# Side-chain swaps in an antibody Fv against PqqA binding protein 2

The starting design is an antibody Fv modelled with its heavy-chain loops along a helix of PqqA binding protein 2 from Pseudomonas putida, and its light chain against a neighbouring strand and loop. All structures and binding outcomes here are computed, and none has been tested experimentally.

Target: MNLIDRQQALALGRGLRLDWEPRKACHVLLYAGGIIELNASAGWVLELLDGHSTVATVIDRLAQRFPNVPGLEEDVLAFLEVARAKSWIE

Starting design: VH: EVQLVESGGGLVQPGGSLRLSCAASGFYIIYLGMNWVRQAPGKGLEWVGQIRRKSNGYTTHYAESVKGRFTISRDDSKNSLYLQMNSLKTEDTAVYYCARKENSLVGLESYWGQGTTVTVSS VL: DIVMTQTPLSLSVTPGQPASISCKSSQSLLNSNGKNLLNWVLQKPGQSPQRLIYEASKRDSGVPDRFSGSGSGTDFTLKISRVEAEDVGVYYCMQYYSNPTFGQGTKLEIK

The predicted pose of the binder on its target:
């Protein structure tokens, strides 16, 4: 297995931008060929990926925002694995 | 490239046994609870059972219609989910899907497999 | 088990017109965190099911904004503001407050 390391820093994939679409009240991923409308939790995680913060730090920030969520760390890691498979992150 | 693929379906006589597999690719199931859902021909969707992730003790739950006859297991190192079906009945005839279990606290993306067909007939 | 009741069981809609599907649960689906644990799922002809709406009202990634979910507790509604040909299929509500259960399904067809 090639699991995401909690000590690594992640960023959006090359050529992608994360933006907020006020008319649809959602985050969007912008790429050369179009737009992907994101669900709320995808937006929450992706907006914290700056290429410098470790995954552990991102999880800590989400835990502060969403206290008392059992299994939050594993939920975030599960999302990041899918995001990597979709080339949304690098 | 992200997908779940079920296999192991086929024709079996009543009282027989069959083992289904679900292989994940493009992501790892180690952090996820997993469901089995079935659909009889011309009918709606019916939840069969679930297995929770390692941090939740791999606990399982089953629909009353299959309890005692079906067993869900997983092998996280092989990225695979299994459904052992014993004492099969004609009403177990269905397409069987594996799917990621819903997480009530963070809305993760949903993935369903393509399904594998089980036919229980004399 | 929580019983999920959908109405109508069948819809025939002219393209461009709205559609509305009701789902009622035998028990409240509102959890202690204020979230309604209900999904809307679409199964297009010959395809696997796909989730459209989670937590009663939140669209999944990639789902067009013409789909909207509403309701709380025991009464839930899926609306399609303008039906398109690609929307044909069977729509299910599904609760995950307890062991999951599905509504009977609503078949949507184009007139």
């Amino acid at each position: 297995m090639n699991l995401i390391d909690r000590q690594q820093a992640l960023a959006l994939g090359r050529g992608l931008r994360l933006d907020w679409e006020p008319r649809k009240a959602c985050h969007v991923l912008l790429y050369a060929g179009g737009i992907i409308e994101l669900n709320a939790s995808a937006g929450w995680v992706l907006e914290l990926l700056d290429g410098h913060s470790t995954v552990a730090t991102v999880i800590d920030r989400l835990a502060q925002r969403f206290p008392n969520v059992p299994g939050l760390e594993e939920d975030v890691l599960a999302f990041l694995e899918v995001a990597r498979a979709k080339s949304w992150i690098e | 490239e992200v997908q779940l693929v079920e296999s192991g379906g086929g024709l079996v006589q009543p009282g027989g046994s069959l083992r289904l597999s679900c292989a994940a690719s493009g992501f790892y199931i180690i952090y996820l609870g997993m469901n089995w859902v079935r659909q009889a021909p011309g009918k709606g969707l019916e939840w069969v059972g679930q297995i929770r992730r390692k941090s939740n003790g791999y606990t399982t739950h089953y629909a009353e219609s299959v309890k005692g006859r079906f067993t869900i297991s997983r092998d996280d190192s092989k990225n695979s989910l299994y459904l052992q079906m014993n004492s099969l009945k004609t009403e177990d005839t269905a397409v069987y899907y594996c799917a990621r279990k819903e997480n009530s606290l963070v809305g993760l993306e949903s993935y369903w497999g393509q399904g594998t067909t089980v036919t229980v007939s004399s | 088990d929580i019983v999920m009741t959908q109405t109508p069981l069948s819809l025939s809609v002219t393209p461009g017109q709205p559609a509305s599907i009701s789902c009622k649960s035998s028990q409240s689906l509102l959890n202690s965190n204020g979230k309604n644990l209900l999904n809307w799922v679409l199964q297009k002809p010959g395809q696997s099911p796909q989730r459209l709406i989670y937590e009663a009202s939140k669209r999944d990634s990639g789902v067009p904004d013409r789909f909207s979910g509403s309701g709380s507790g025991t009464d839930f509604t899926l609306k399609i503001s303008r039906v398109e040909a690609e929307d044909v299929g069977v729509y299910y509500c599904m609760q995950y407050y307890s062991n999951p259960t599905f509504g009977q399904g609503t078949k949507l067809e184009i007139k």

Numbering is sequential along each chain, and "heavy" or "light" marks a binder residue. Heavy Tyr28 lies on the target's N-terminus, heavy Arg53 pairs with target Glu74 and Asp75, and CDR-H3 spans target Val69, Ser41, Phe79 and Lys86. The light chain gathers around target Asn39.

## Light arginine 59 to glutamine

Modelling suggests that the binder retains its affinity after this swap. The CDR-L2 arginine only brushes target Lys24 and Asn39, and glutamine still grazes Asn39, so little seems at stake. The starting design remains the running best.

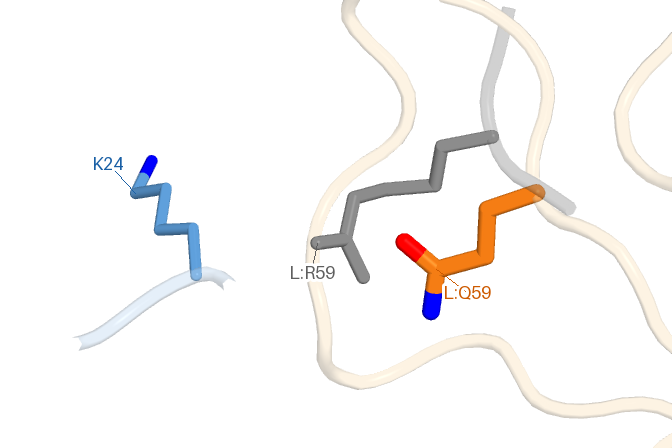
Light arginine 59 to glutamine near target Lys24, with the old side chain gray, the new one orange and target residues blue. In every panel, a dashed line is a polar contact in that particular model; the text counts only contacts that most of the models share.

## Heavy tyrosine 28 to valine and serine 55 to leucine; light serine 61 to histidine

Predicted engagement of the target wanes in this mutant. Heavy Val28 loses the hydrogen bond to target Asn2's backbone, and heavy Leu55 the one to target Glu74. These losses may outweigh light His61's added packing on target Trp88.

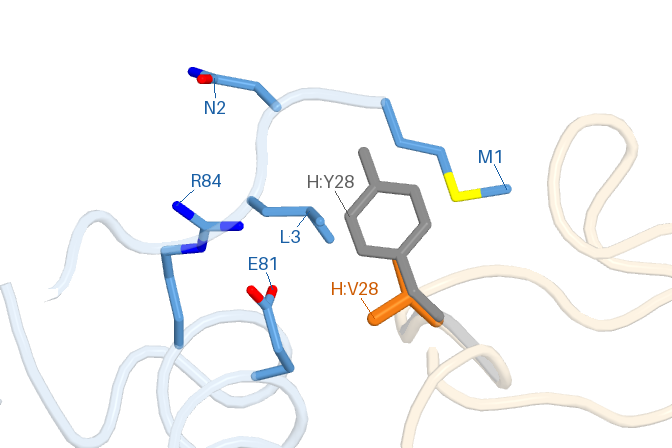
Heavy tyrosine 28 to valine, with target Met1, Asn2, Leu3 and Glu81.

## Heavy leucine 32 to tyrosine

The expected effect is weaker binding. Both CDR-H1 side chains rest on target Ala78, but with tyrosine the pose shifts and heavy Phe27 leaves target Val82. The ring may be too bulky here.

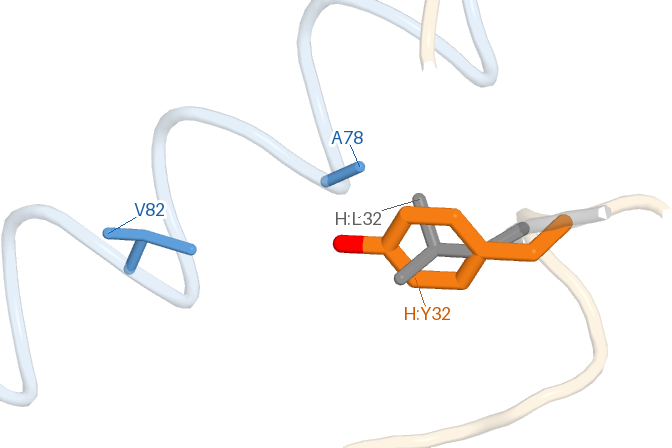
Heavy leucine 32 to tyrosine, with target Ala78 and Val82.

## Heavy asparagine 103 to tyrosine, glycine 107 to leucine, leucine 108 to threonine and glutamate 109 to aspartate

What these CDR-H3 swaps do to predicted binding is leave it about as it is. Heavy Leu107 adds packing on target Ser41, Asp75 and Val76, but heavy Tyr103 drops the hydrogen bond to Asp75 and heavy Thr108 misses target Phe79. Gains and losses plausibly cancel.

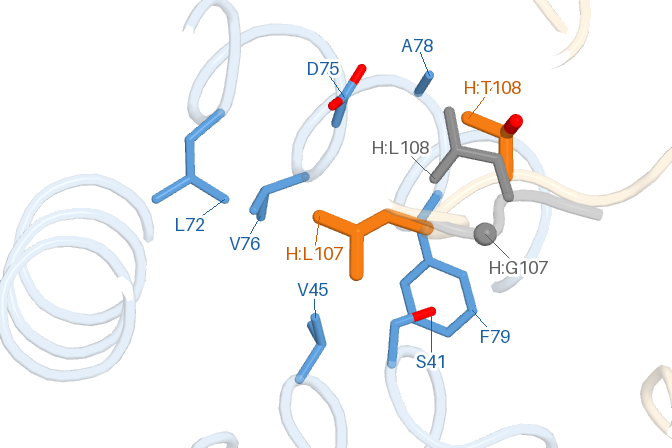
Heavy glycine 107 to leucine and leucine 108 to threonine near target Ser41, Asp75 and Phe79, with the old binder overlaid on the new pose.

## Heavy serine 55 to asparagine; light serine 61 to methionine

This pair probably makes no difference to modelled binding. Heavy Asn55 keeps the hydrogen bond to target Glu74, while light Met61 trades one to target Asn39's backbone for packing on Asn39 and Trp88.

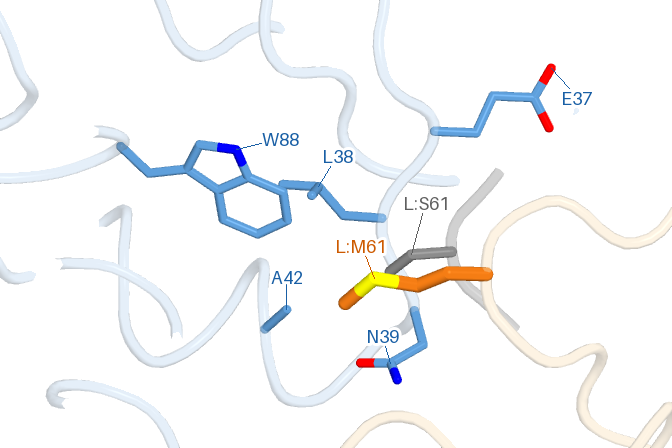
Light serine 61 to methionine, with target Leu38, Asn39 and Trp88.

## Heavy asparagine 103 to leucine and leucine 105 to phenylalanine

These swaps leave the Fv a stronger predicted binder and the new running best. Heavy Leu105 reaches only target Val69 and Pro70, whereas phenylalanine enters a hydrophobic pocket lined by target Trp44, Leu62, Phe66, Val69, Leu72 and Val76. Heavy Leu103 leans on target Asp75 instead of hydrogen bonding to it. Burying the ring is a plausible explanation, though neither swap is tested alone.

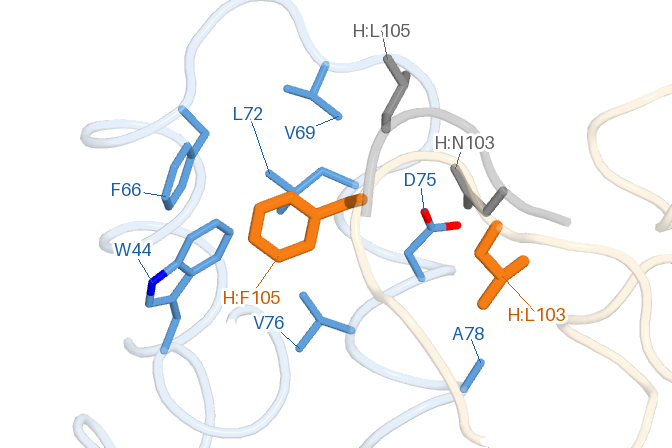
Heavy leucine 105 to phenylalanine and asparagine 103 to leucine, with target Trp44, Phe66, Leu72 and Asp75.

## Heavy serine 104 to threonine, phenylalanine 105 to tyrosine, glycine 107 to leucine and glutamate 109 to aspartate

Modelling suggests that this mutant loses affinity. Of the pocket, heavy Tyr105 keeps only target Val69, perhaps because its hydroxyl resists burial. Heavy Thr104 also loses serine's hydrogen bonds to target Asp75, and heavy Asp109's salt bridge to target Lys86 apparently fails to compensate.

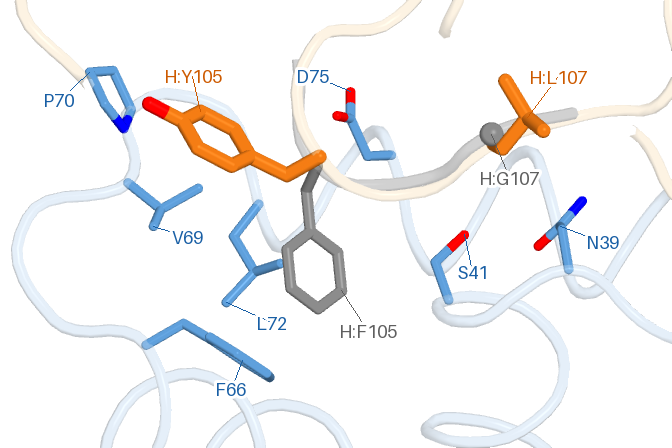
Heavy phenylalanine 105 to tyrosine and glycine 107 to leucine, with target Asn39, Ser41, Val69 and Asp75.

## Heavy phenylalanine 105 to histidine

Computed engagement of the target weakens. Histidine keeps the backbone hydrogen bond to target Asp75 but packs only against Val69. A smaller, polar ring presumably suits the greasy pocket poorly.

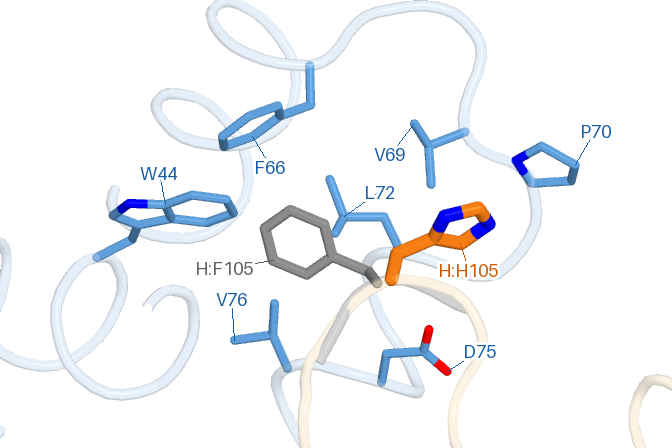
Heavy phenylalanine 105 to histidine, with target Trp44, Phe66, Val69 and Asp75.

## Heavy arginine 53 to histidine; light tyrosine 54 to glycine

The predicted effect is much weaker binding. In the running best, heavy Arg53 of CDR-H2 forms salt bridges with target Glu74 and Asp75, and light Tyr54, a framework residue, covers target Asn39. The mutant cannot be placed reliably, so blaming either loss is conjecture.

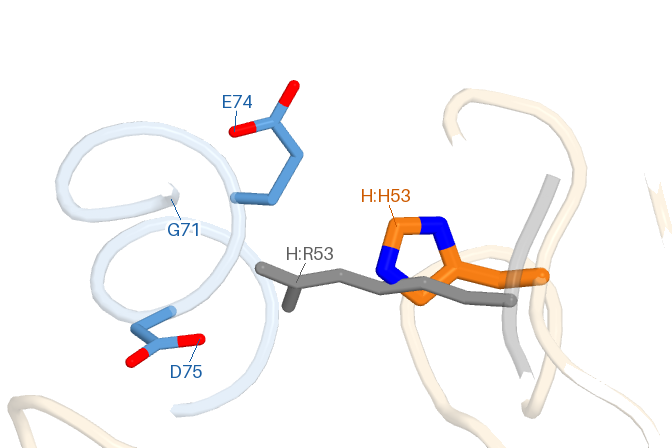
Heavy arginine 53 to histidine, with target Gly71, Glu74 and Asp75.

## Heavy serine 104 to glutamate and leucine 108 to isoleucine; light lysine 58 to asparagine

What these swaps do to modelled binding is strengthen it, and all are carried forward. Heavy Glu104 keeps only the backbone hydrogen bond to target Asp75, heavy Ile108 holds target Phe79 but releases Val82, and light position 58 makes no lasting contact either way. Light Asp65 gains a salt bridge to target Lys24, but the contacts do not clearly explain the gain.

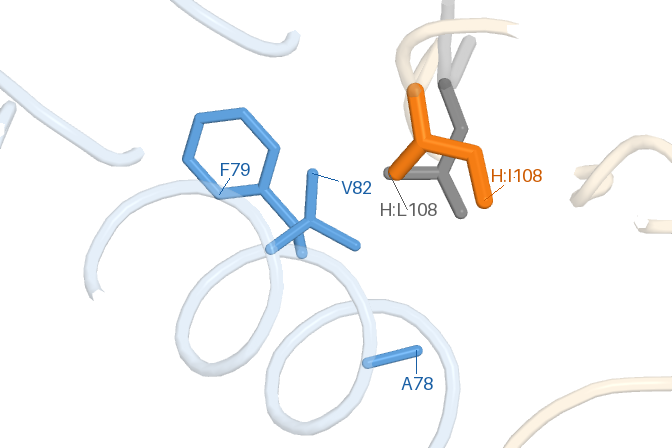
Heavy leucine 108 to isoleucine, with target Ala78, Phe79 and Val82.

## Heavy arginine 53 to glutamate and arginine 100 to valine; light tyrosine 54 to threonine

This combination is predicted to impair binding. None of the new side chains holds the target steadily. Heavy Arg53's salt bridge to target Asp75 goes, as does light Tyr54's hydrogen bond to target Asn39. The acidic helix may also repel glutamate.

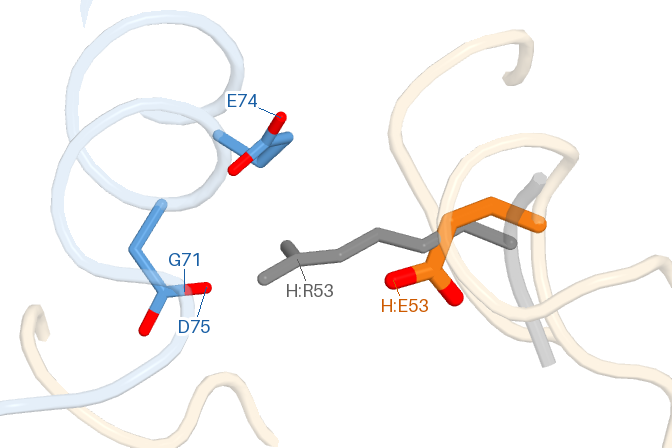
Heavy arginine 53 to glutamate, with target Gly71, Glu74 and Asp75.

## Heavy glycine 26 to tyrosine, tyrosine 28 to leucine and valine 106 to arginine

These swaps leave a far weaker predicted binder. Heavy Arg106 gives up valine's packing on target Ser41, Asp75 and Phe79, a partly nonpolar patch that may disfavor a long, charged side chain. Heavy Leu28 loses target Asn2, and heavy Tyr26 merely skims the surface.

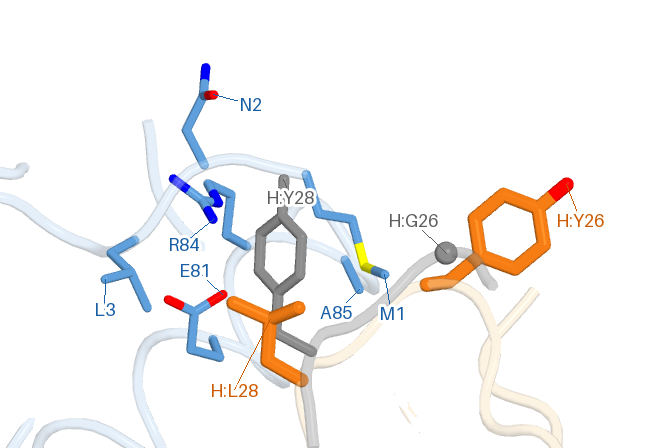
Heavy tyrosine 28 to leucine and glycine 26 to tyrosine, with target Met1, Asn2, Leu3 and Ala85.

## Heavy phenylalanine 105 to isoleucine

Modelling suggests a large loss of affinity. Isoleucine still meets target Val69, Leu72 and Asp75 but falls short of Trp44, Leu62, Phe66 and Val76. With the rest of this loop unchanged, nothing appears to make up for the ring.

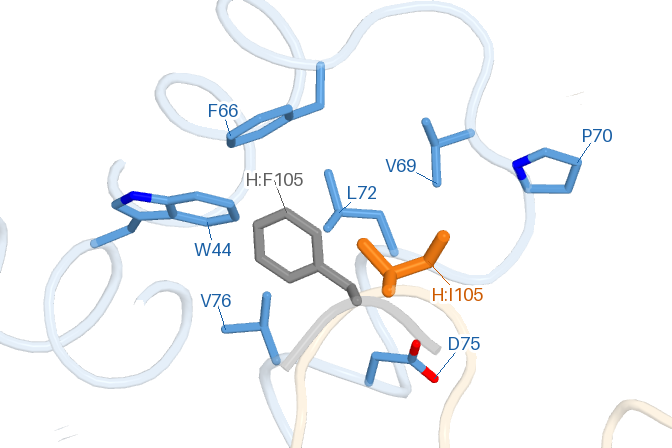
Heavy phenylalanine 105 to isoleucine, with target Trp44, Phe66, Leu72 and Val76.

## Heavy phenylalanine 105 to isoleucine; light arginine 59 to lysine

Predicted engagement falls sharply in this mutant. Heavy Ile105 again misses most of the pocket, and light Lys59, although still positive, loses arginine's salt bridge to target Glu37.

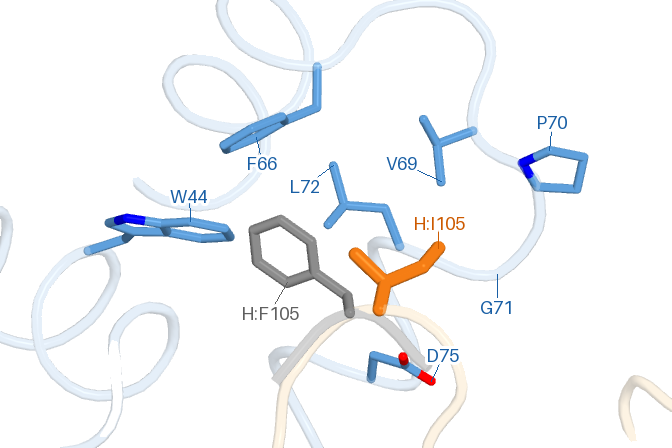
Heavy phenylalanine 105 to isoleucine, with target Trp44, Phe66, Val69 and Leu72.

## Heavy glycine 57 to asparagine, leucine 103 to glutamine, phenylalanine 105 to isoleucine and glycine 107 to proline

The expected effect is stronger binding, and this mutant becomes the running best. Heavy Ile105 remains shallow but now keeps backbone hydrogen bonds to both target Ser41 and Asp75. Heavy Gln103 adds one to Asp75's backbone, heavy Pro107 settles on target Asn39, and heavy Asn57 makes no stable contact. Proline's stiffness and glutamine's bond may brace the loop so that it no longer needs the ring, but no swap can be credited alone.

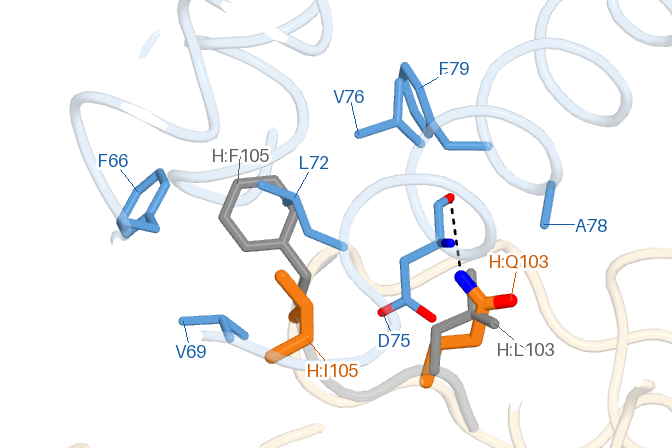
Heavy phenylalanine 105 to isoleucine and leucine 103 to glutamine, with target Val69, Leu72, Asp75 and Ala78.

## Heavy tyrosine 31 to leucine

What this CDR-H1 swap does to computed binding is weaken it. Leucine keeps target Leu77 and Ala78 but not Glu81, suggesting that tyrosine's reach along the helix matters.

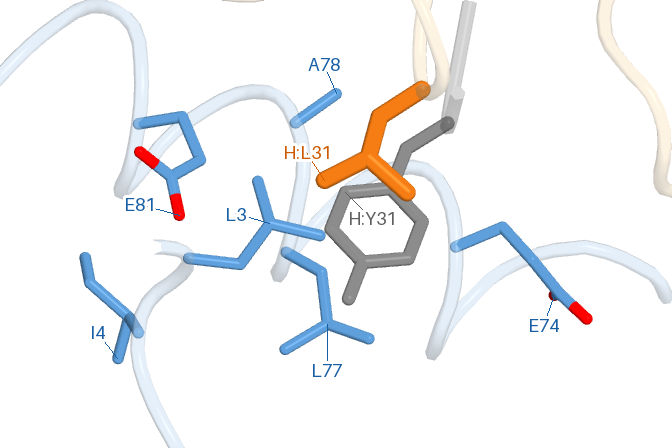
Heavy tyrosine 31 to leucine, with target Leu77, Ala78 and Glu81.

## Light serine 61 to tyrosine

This CDR-L2 swap is predicted to improve binding and joins the running best. Serine offers only a hydrogen bond to target Lys86. Tyrosine spreads over target Ile36, Leu38 and Trp88 and hydrogen bonds to Asn39, apparently suiting a nonpolar patch with a polar edge.

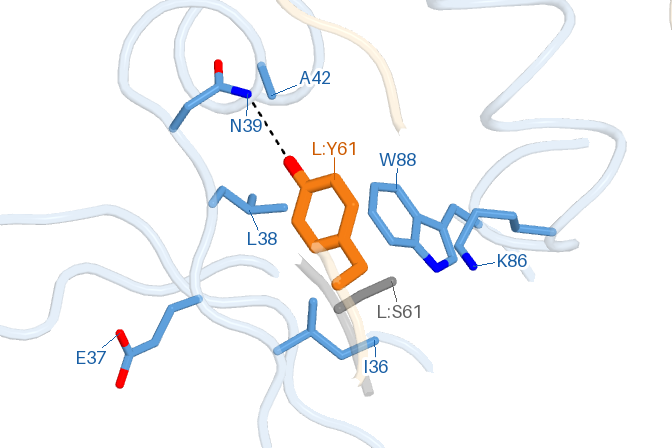
Light serine 61 to tyrosine, with target Ile36, Leu38, Asn39 and Trp88.

## Heavy tyrosine 31 to tryptophan and serine 55 to asparagine; light arginine 59 to glutamate and tyrosine 61 to alanine

These swaps leave the Fv a much weaker predicted binder. No dependable pose emerges, so the cause is uncertain. Alanine lacks light Tyr61's ring, and light Glu59 would put an acid where arginine pairs with target Glu37.

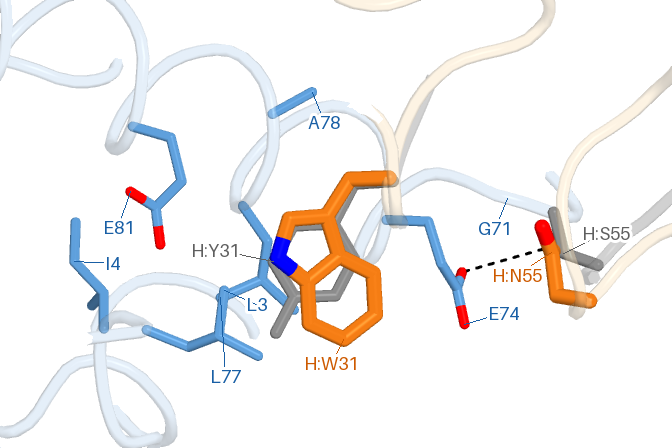
Heavy tyrosine 31 to tryptophan and serine 55 to asparagine, with target Glu74, Leu77, Ala78 and Glu81.

## Heavy lysine 54 to histidine, serine 55 to arginine, valine 106 to tyrosine and glutamate 109 to aspartate

Modelling suggests that affinity drops steeply. Heavy Tyr106 reaches target Trp44, Val45 and Leu72 but loses Phe79 and the backbone hydrogen bond to Asp75. Heavy Asp109 loses the salt bridge to target Lys86, heavy Arg55 shifts from target Glu74 to Gly71, and heavy position 54 stays unengaged. The added packing apparently cannot replace those anchors.

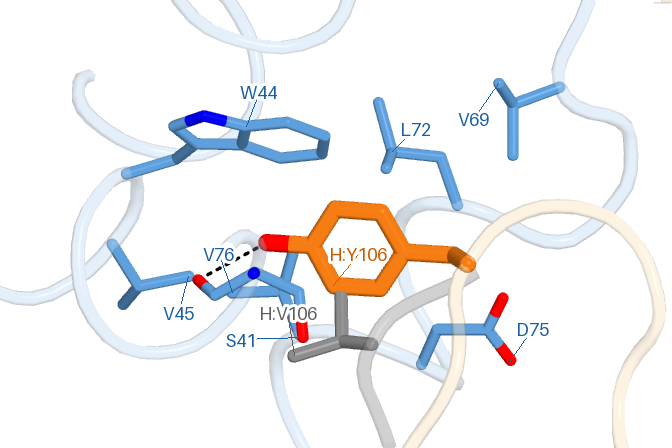
Heavy valine 106 to tyrosine, with target Ser41, Trp44, Val45 and Asp75.

## The final design

The best design overall is the light serine 61 to tyrosine mutant, with a confidently modelled interface and far better predicted binding than the start. It also carries heavy Asn57, Gln103, Glu104, Ile105, Pro107 and Ile108, and light Asn58.

Final design: VH: EVQLVESGGGLVQPGGSLRLSCAASGFYIIYLGMNWVRQAPGKGLEWVGQIRRKSNNYTTHYAESVKGRFTISRDDSKNSLYLQMNSLKTEDTAVYYCARKEQEIVPIESYWGQGTTVTVSS VL: DIVMTQTPLSLSVTPGQPASISCKSSQSLLNSNGKNLLNWVLQKPGQSPQRLIYEASNRDYGVPDRFSGSGSGTDFTLKISRVEAEDVGVYYCMQYYSNPTFGQGTKLEIK

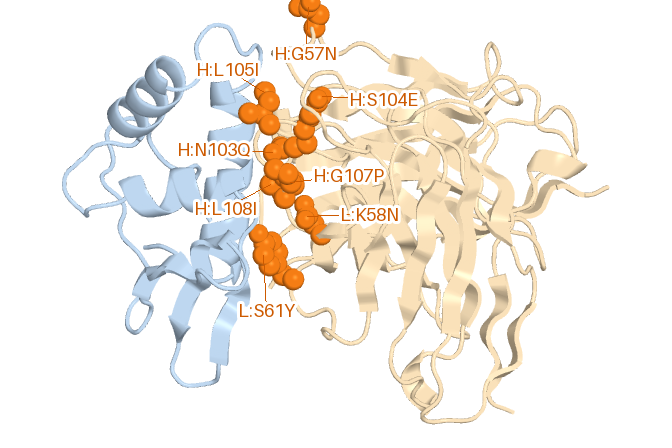
The final complex, with the target pale blue, the binder pale orange and side chains that differ from the start as orange spheres.

## What this target wants

The predictions favor a CDR-H3 whose backbone hydrogen bonds to target Asn39, Ser41 and Asp75, with compact nonpolar side chains at heavy 106 and 108 against target Phe79. Heavy 105 does best when hydrophobic: either phenylalanine filling the pocket at target Trp44, or isoleucine accompanied by heavy Asn57, Gln103 and Pro107.

Around that loop, they favor tyrosines at heavy 28 on the target's N-terminus, heavy 31 along its helix and light 61 on its Leu38 and Trp88 patch. The best design also keeps light Tyr54 at target Asn39, and pairs heavy Arg53, heavy Glu109 and light Arg59 with target Asp75, Lys86 and Glu37, respectively.

Single swaps argue against tyrosine at heavy 32, leucine at heavy 31, and histidine or unaccompanied isoleucine at heavy 105. Combined swaps argue, less directly, against tyrosine at heavy 105, large side chains at heavy 106, and replacing heavy Tyr28, heavy Arg53 or light Tyr54.